The target is the non-specific lipid-transfer protein AP10-like, from Myrtoideae.

Target sequence: MGSTTSNRQLAAKVLFFLIIMFMSSNPANSITCQDALKVILPCGPFALGTVPPPPSAACCSGAHTLASMADSTEARRTLCQCYKDIPPSVGIKPERVQQIPQYCKVDVTIPTDPHVDCSSIP

Starting minibinder: NNKFLKFILKQYAPILLKYKKIKKSEGDEDEAEELEELEQNLDWMKKVLRKDPEMREEFEEAEELLEA

Every structure and outcome here is a computer prediction, not a laboratory measurement.

## Variant 1

Would swapping the binder's Phe4 to Thr and Phe7 to Trp improve predicted binding over the parent, our starting design?

Result: No, a setback. In the parent's first helix, Phe4 rests against the target's Leu37, Ile86, Pro87 and Val90, and Phe7 against its Gln34, Leu37 and Lys38. Thr may be too small and Trp too bulky, but the variant cannot be placed reliably.

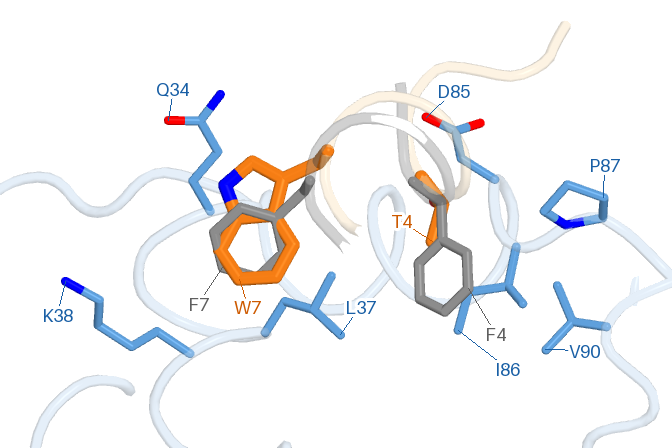
Phe4 to Thr and Phe7 to Trp near target Leu37, Lys38 and Ile86, with old side chains gray, new ones orange and target residues blue. The close-ups each come from a single predicted structure, whose polar contacts are dashed; only those that persist from model to model count as bonds in the text.

## Variant 2

True or false: Phe4 to Asp with Ile15 to Phe strengthens predicted binding.

Result: False; it gets much weaker. Ile15 only grazes the target's Leu41 in the parent, while Asp4 brings a charge to a greasy patch, a likely cost. No dependable binding position emerges.

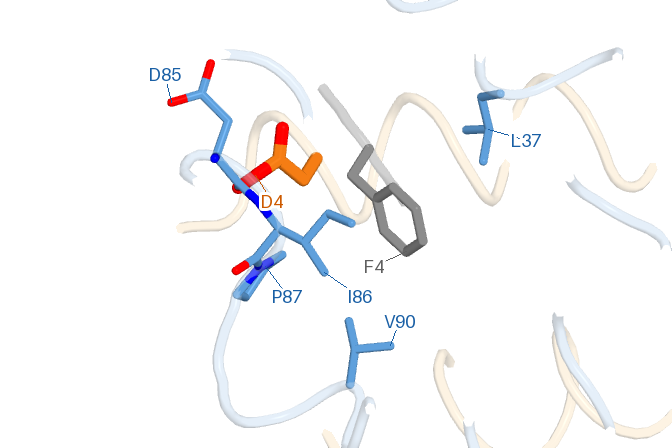
Phe4 to Asp beside target Leu37, Ile86 and Val90.

## Variant 3

How would Phe4 to Leu with Gln40 to Val change the modelled interaction?

Result: It would weaken it. Gln40, on the second helix, lies against the target's Pro45 and Val51. Both replacements are hydrophobic but smaller, so they may fall short, though their placement is uncertain.

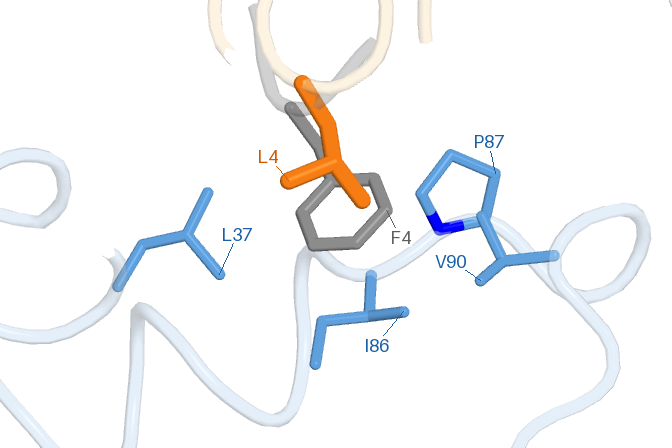
Phe4 to Leu near target Leu37 and Pro87.

## Variant 4

After Phe4 to Leu and Lys51 to Gln, does predicted binding go down?

Result: Yes, it drops. The parent's Lys51, on the second helix, hydrogen-bonds to the backbone of target Ser89. Gln can donate such bonds too, but is shorter and uncharged. Without a trustworthy structure, either swap could be responsible.

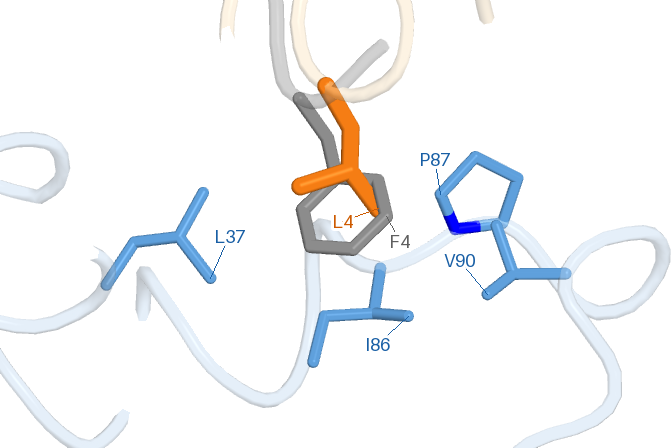
Phe4 to Leu with target Ile86 and Val90.

## Variant 5

Would Phe4 to Arg plus Lys51 to Glu improve on the parent's predicted binding?

Result: No, a large setback. The binder's position becomes uncertain. Arg puts a charge where the ring meets nonpolar side chains, and Glu cannot donate Lys51's hydrogen bond, so both plausibly hurt.

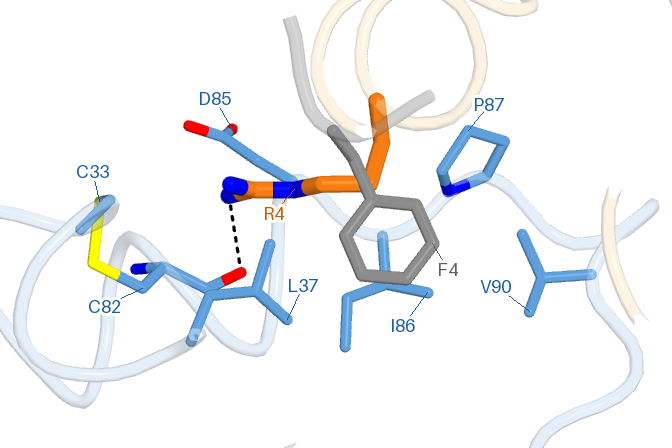
Phe4 to Arg among target Leu37, Asp85 and Ile86.

## Variant 6

True or false: Glu37 to Ile with Asn41 to Gly strengthens computed binding.

Result: False; it falls sharply. On the parent's second helix, Glu37 brushes the target's Ser56, Ala57 and Ala58, and Asn41 its Leu41, Pro42 and Pro45. Such light contacts explain little, and the new arrangement is unresolved. Gly may loosen the helix.

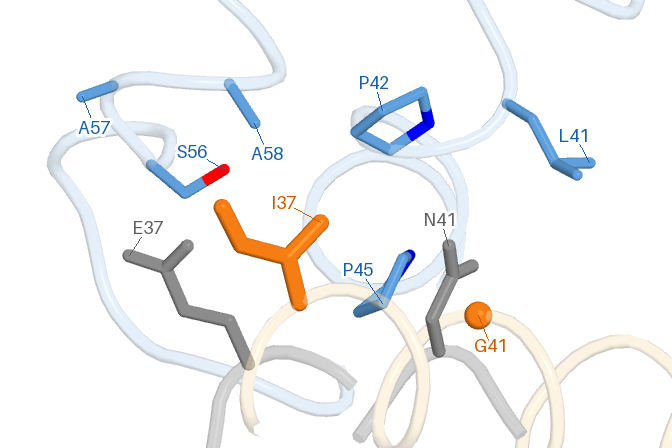
Glu37 to Ile and Asn41 to Gly near target Leu41, Pro42 and Ala57.

## Variant 7

How would Phe4 to Asp with Gln11 to Met change the predicted interaction?

Result: It would weaken it greatly. Gln11, on the first helix, touches the target's Leu41, a reasonable partner for Met. The charge at position 4 is the likelier problem, though no reliable complex forms to show it.

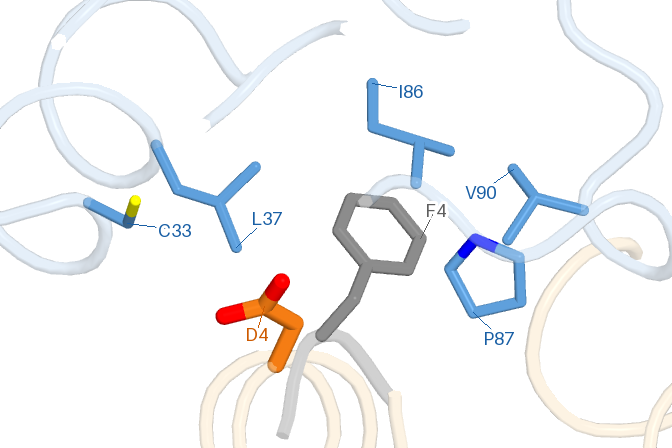
Phe4 to Asp near target Leu37 and Pro87.

## Variant 8

Does modelled binding fall after Phe4 to Ile and Lys51 to Met?

Result: Yes, it falls, and the placement is unclear. Ile stays greasy but lacks the broad ring, while Met resembles Lys without the amine that bonds to the target's backbone. Either loss could matter.

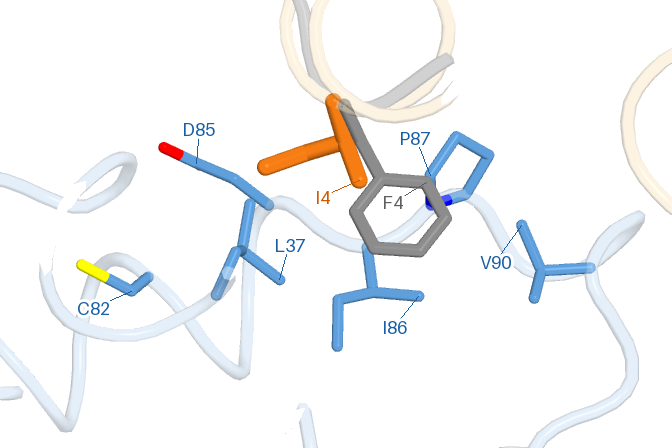
Phe4 to Ile beside target Leu37, Ile86 and Val90.

## Variant 9

Would Asn1 to Ser with Trp44 to Phe improve predicted binding?

Result: Yes, an improvement, and this becomes the parent. Position 1 has no stable target contact either way. On the second helix, Phe44 keeps Trp's contacts with the target's Gly44, Pro45 and Leu48 but gives up its Leu41. The binder's Lys47 and Val48 now reach target Leu48, and Lys47 also meets Thr50. The smaller ring may let the helix settle closer, though the swaps are not tested separately.

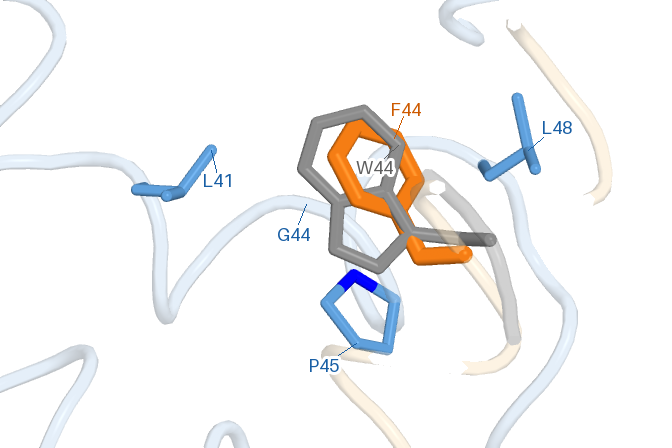
Trp44 to Phe against target Gly44, Pro45 and Leu48.

## Variant 10

True or false: Phe4 to Tyr with Asn41 to Ser strengthens predicted binding.

Result: False; it gets weaker. Tyr4 hydrogen-bonds to the target's Cys82 backbone and meets its Asp85, but leaves its Leu37 and Val90. Ser41 loses the contact Asn makes with target Leu41 in this parent, although Phe44 picks it up. Lys47 leaves target Leu48, and Lys51 loses its backbone bond, which in this parent goes to target Val90. The new bond apparently cannot repay these losses.

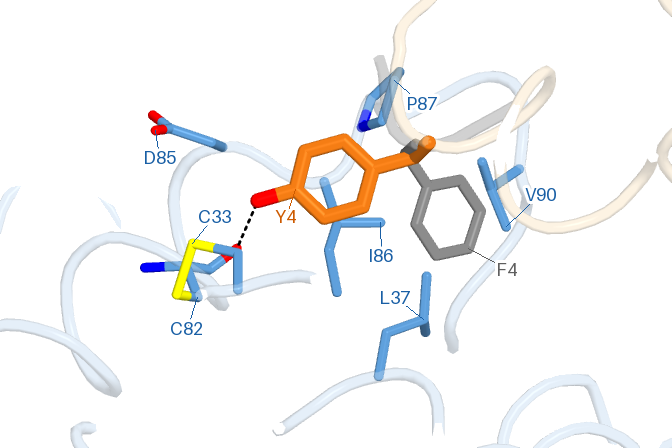
Phe4 to Tyr near target Cys82, Asp85 and Ile86.

## Variant 11

How would Ile8 to Lys with Gln11 to Glu change the computed interaction?

Result: It would weaken it severely. In the parent's first helix, Gln11 rests on the target's Leu41 and Ile8 skims it. Two charges beside that leucine may be unwelcome, or losing Ile8 may disturb the binder's fold. The variant has no dependable placement.

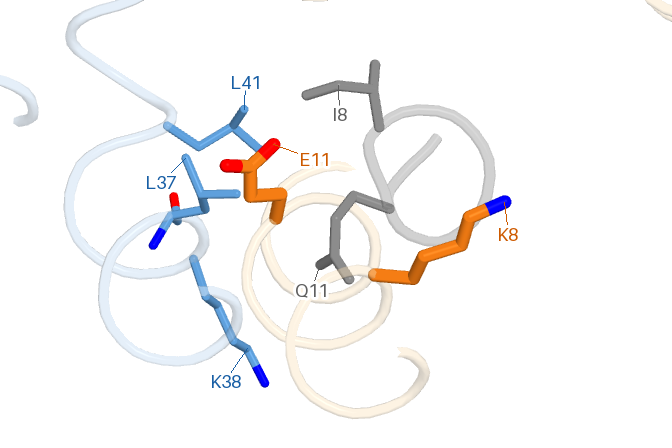
Ile8 to Lys and Gln11 to Glu, laid onto the parent's pose near target Lys38 and Leu41.

## Variant 12

After Gln11 to Glu and Asn41 to Thr, does predicted binding go down?

Result: No, it rises greatly, and both swaps enter the parent. Glu11 leaves the target's Leu41 and just reaches its oppositely charged Lys38. Thr41 keeps Asn's contact with target Leu41, and the binder's Phe44 and Met45 join it, while Val48 loses target Leu48. Thr's methyl group may suit this nonpolar cluster, but neither swap can claim sole credit. Glu11 is evidently tolerated, casting suspicion on Lys8 in the previous variant.

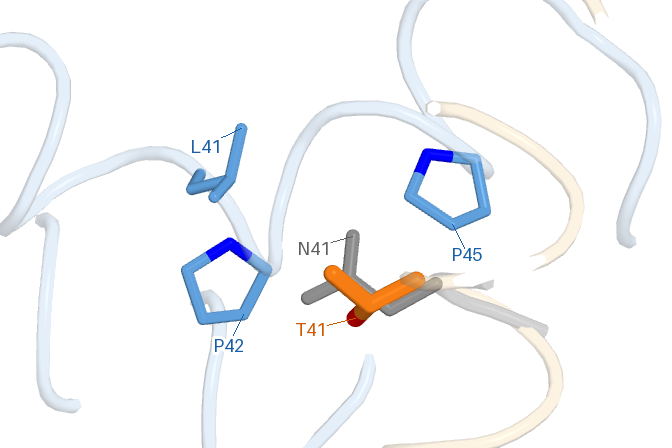
Asn41 to Thr beside target Leu41, Pro42 and Pro45.

## Variant 13

Would Leu5 to Ala plus Phe44 to Leu improve modelled binding?

Result: No, a major setback. The parent's Leu5 hardly reaches target Val90, whereas Phe44 spans the target's Leu41, Gly44, Pro45 and Leu48. Leu may cover that surface poorly, although the variant's position is too uncertain to tell.

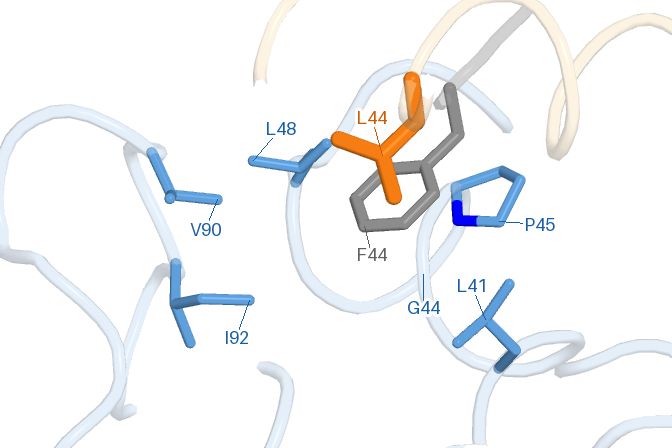
Phe44 to Leu near target Leu41, Pro45 and Leu48.

## Variant 14

True or false: Ser1 to Met with Glu37 to Phe strengthens predicted binding.

Result: False; it weakens greatly. Position 1 still has no lasting contact. In this parent, Glu37 touches target Ser56 and hydrogen-bonds to the Ala57 backbone. Phe37 trades those for the target's Pro42 and Ala58, while the binder's Asn2 gains a bond to target Asp85's backbone. With Ile37 also faring badly, this site probably prefers a polar partner.

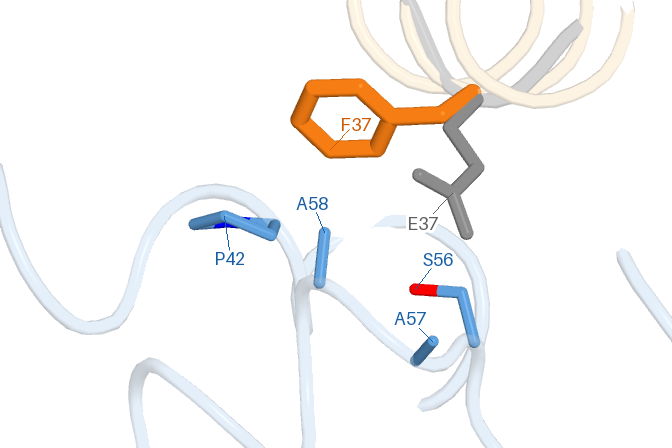
Glu37 to Phe among target Pro42, Ser56, Ala57 and Ala58.

## Variant 15

How would Ile15 to Phe with Phe44 to Met change the predicted interaction?

Result: It would weaken it. Phe15 makes fuller contact with the target's Leu41 than Ile does. Met44 keeps the target's Gly44, Pro45 and Leu48 but loses its Leu41. A flexible chain may fit here less well than a flat ring.

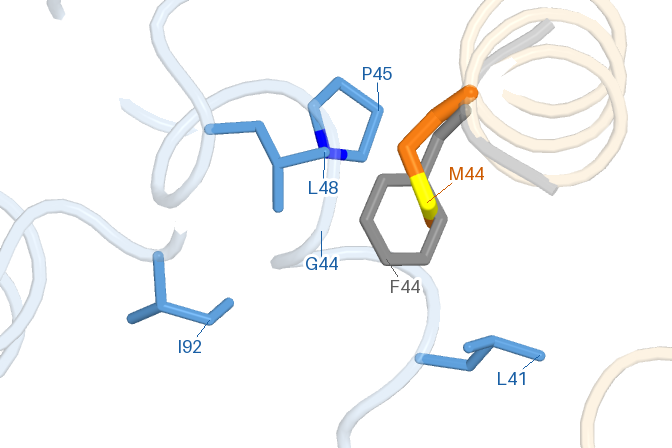
Phe44 to Met beside target Gly44, Pro45 and Leu48.

## Variant 16

Does computed binding drop after Gln40 to Asn and Met45 to Leu?

Result: Yes, it drops. Asn40 holds the target's Pro45 but loses its Val51, probably because it is shorter. Leu45 retains Met's contact with target Leu41, which also gains the binder's Glu11 but loses its Phe44.

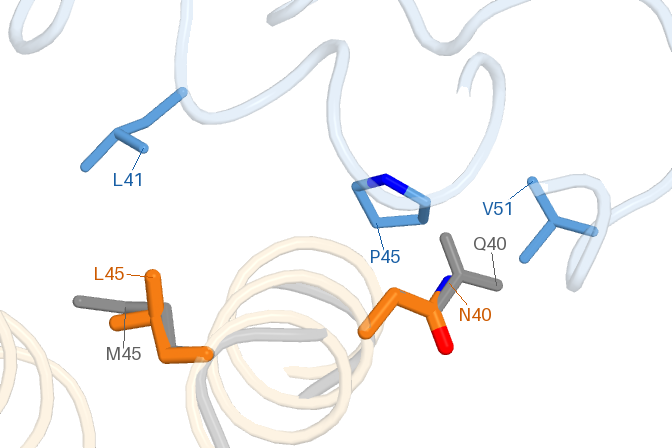
Gln40 to Asn and Met45 to Leu near target Leu41, Pro45 and Val51.

## Variant 17

Would Ser1 to Pro with Leu5 to Ile improve predicted binding?

Result: No, a setback. Pro1 has no steady target contact, and Ile5 meets the target's Pro87 where Leu grazes its Val90. The binder's Asn2 bonds to target Asp85's backbone and Phe7 gains target Leu41, but Lys51 loses its bond to target Val90. That loss may contribute, though these mixed changes give no clear explanation.

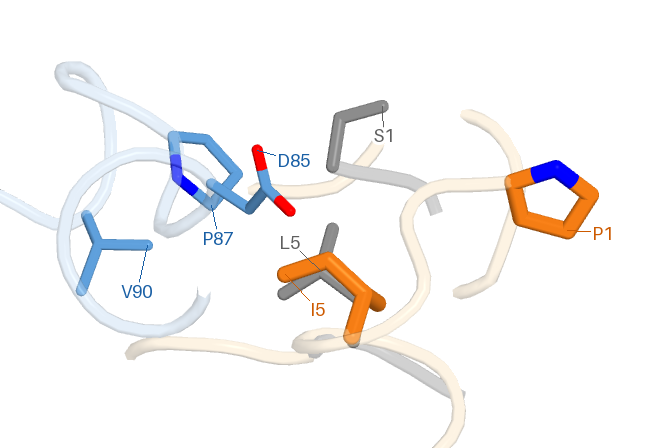
Ser1 to Pro and Leu5 to Ile near target Asp85, Pro87 and Val90.

## Variant 18

True or false: Phe4 to Leu with Lys47 to Arg strengthens modelled binding.

Result: False; it gets weaker. Arg47 rests against the target's Thr50, which Lys only brushes. Leu4, however, keeps just target Leu37 and loses Ile86, Pro87 and Val90, suggesting it cannot fill the ring's place.

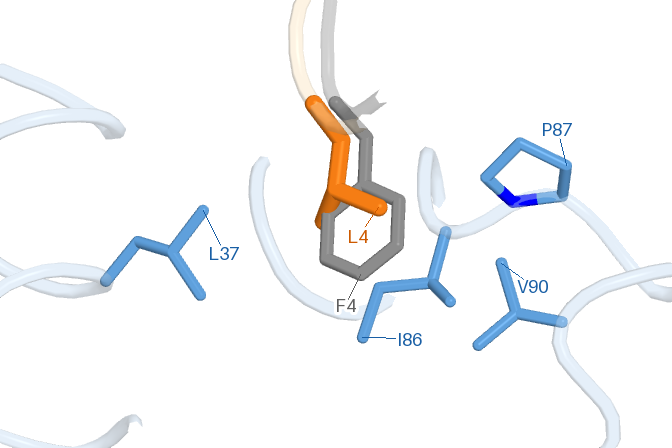
Phe4 to Leu among target Leu37, Ile86, Pro87 and Val90.

## The final design

The best design is variant 12, carrying Asn1 to Ser, Gln11 to Glu, Asn41 to Thr and Trp44 to Phe. Its predicted binding is far better than the starting design's, and its interface is confidently modelled.

Final sequence: SNKFLKFILKEYAPILLKYKKIKKSEGDEDEAEELEELEQTLDFMKKVLRKDPEMREEFEEAEELLEA

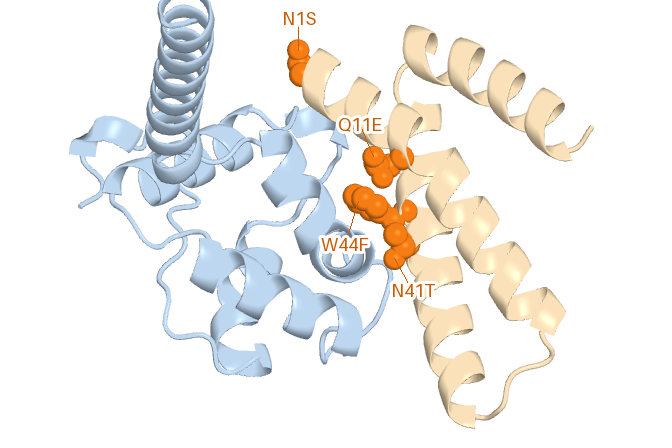
The final complex, with the target pale blue, the binder pale orange and side chains that differ from the start as orange spheres.

The predictions favor two phenylalanine anchors on the binder: Phe4 against the target's Leu37, Ile86, Pro87 and Val90, and Phe44 across its Leu41, Gly44, Pro45 and Leu48. Around them, Phe7 covers the target's Gln34, Leu37 and Lys38, Thr41 and Met45 gather on its Leu41, and Val48 meets its Val90.

Longer polar side chains are favored at the edges. The binder's Gln40 reaches target Pro45 and Val51, while its Glu37 and Lys51 hydrogen-bond to the backbone of target Ala57 and Val90, respectively.

Since swaps always come in pairs, individual preferences remain inferences. The predictions argue against replacing binder Phe4, especially with a charged residue, and against Leu or Met at 44, hydrophobic residues at 37, Gly or Ser at 41, shorter side chains at 40, and losing the amine at 51.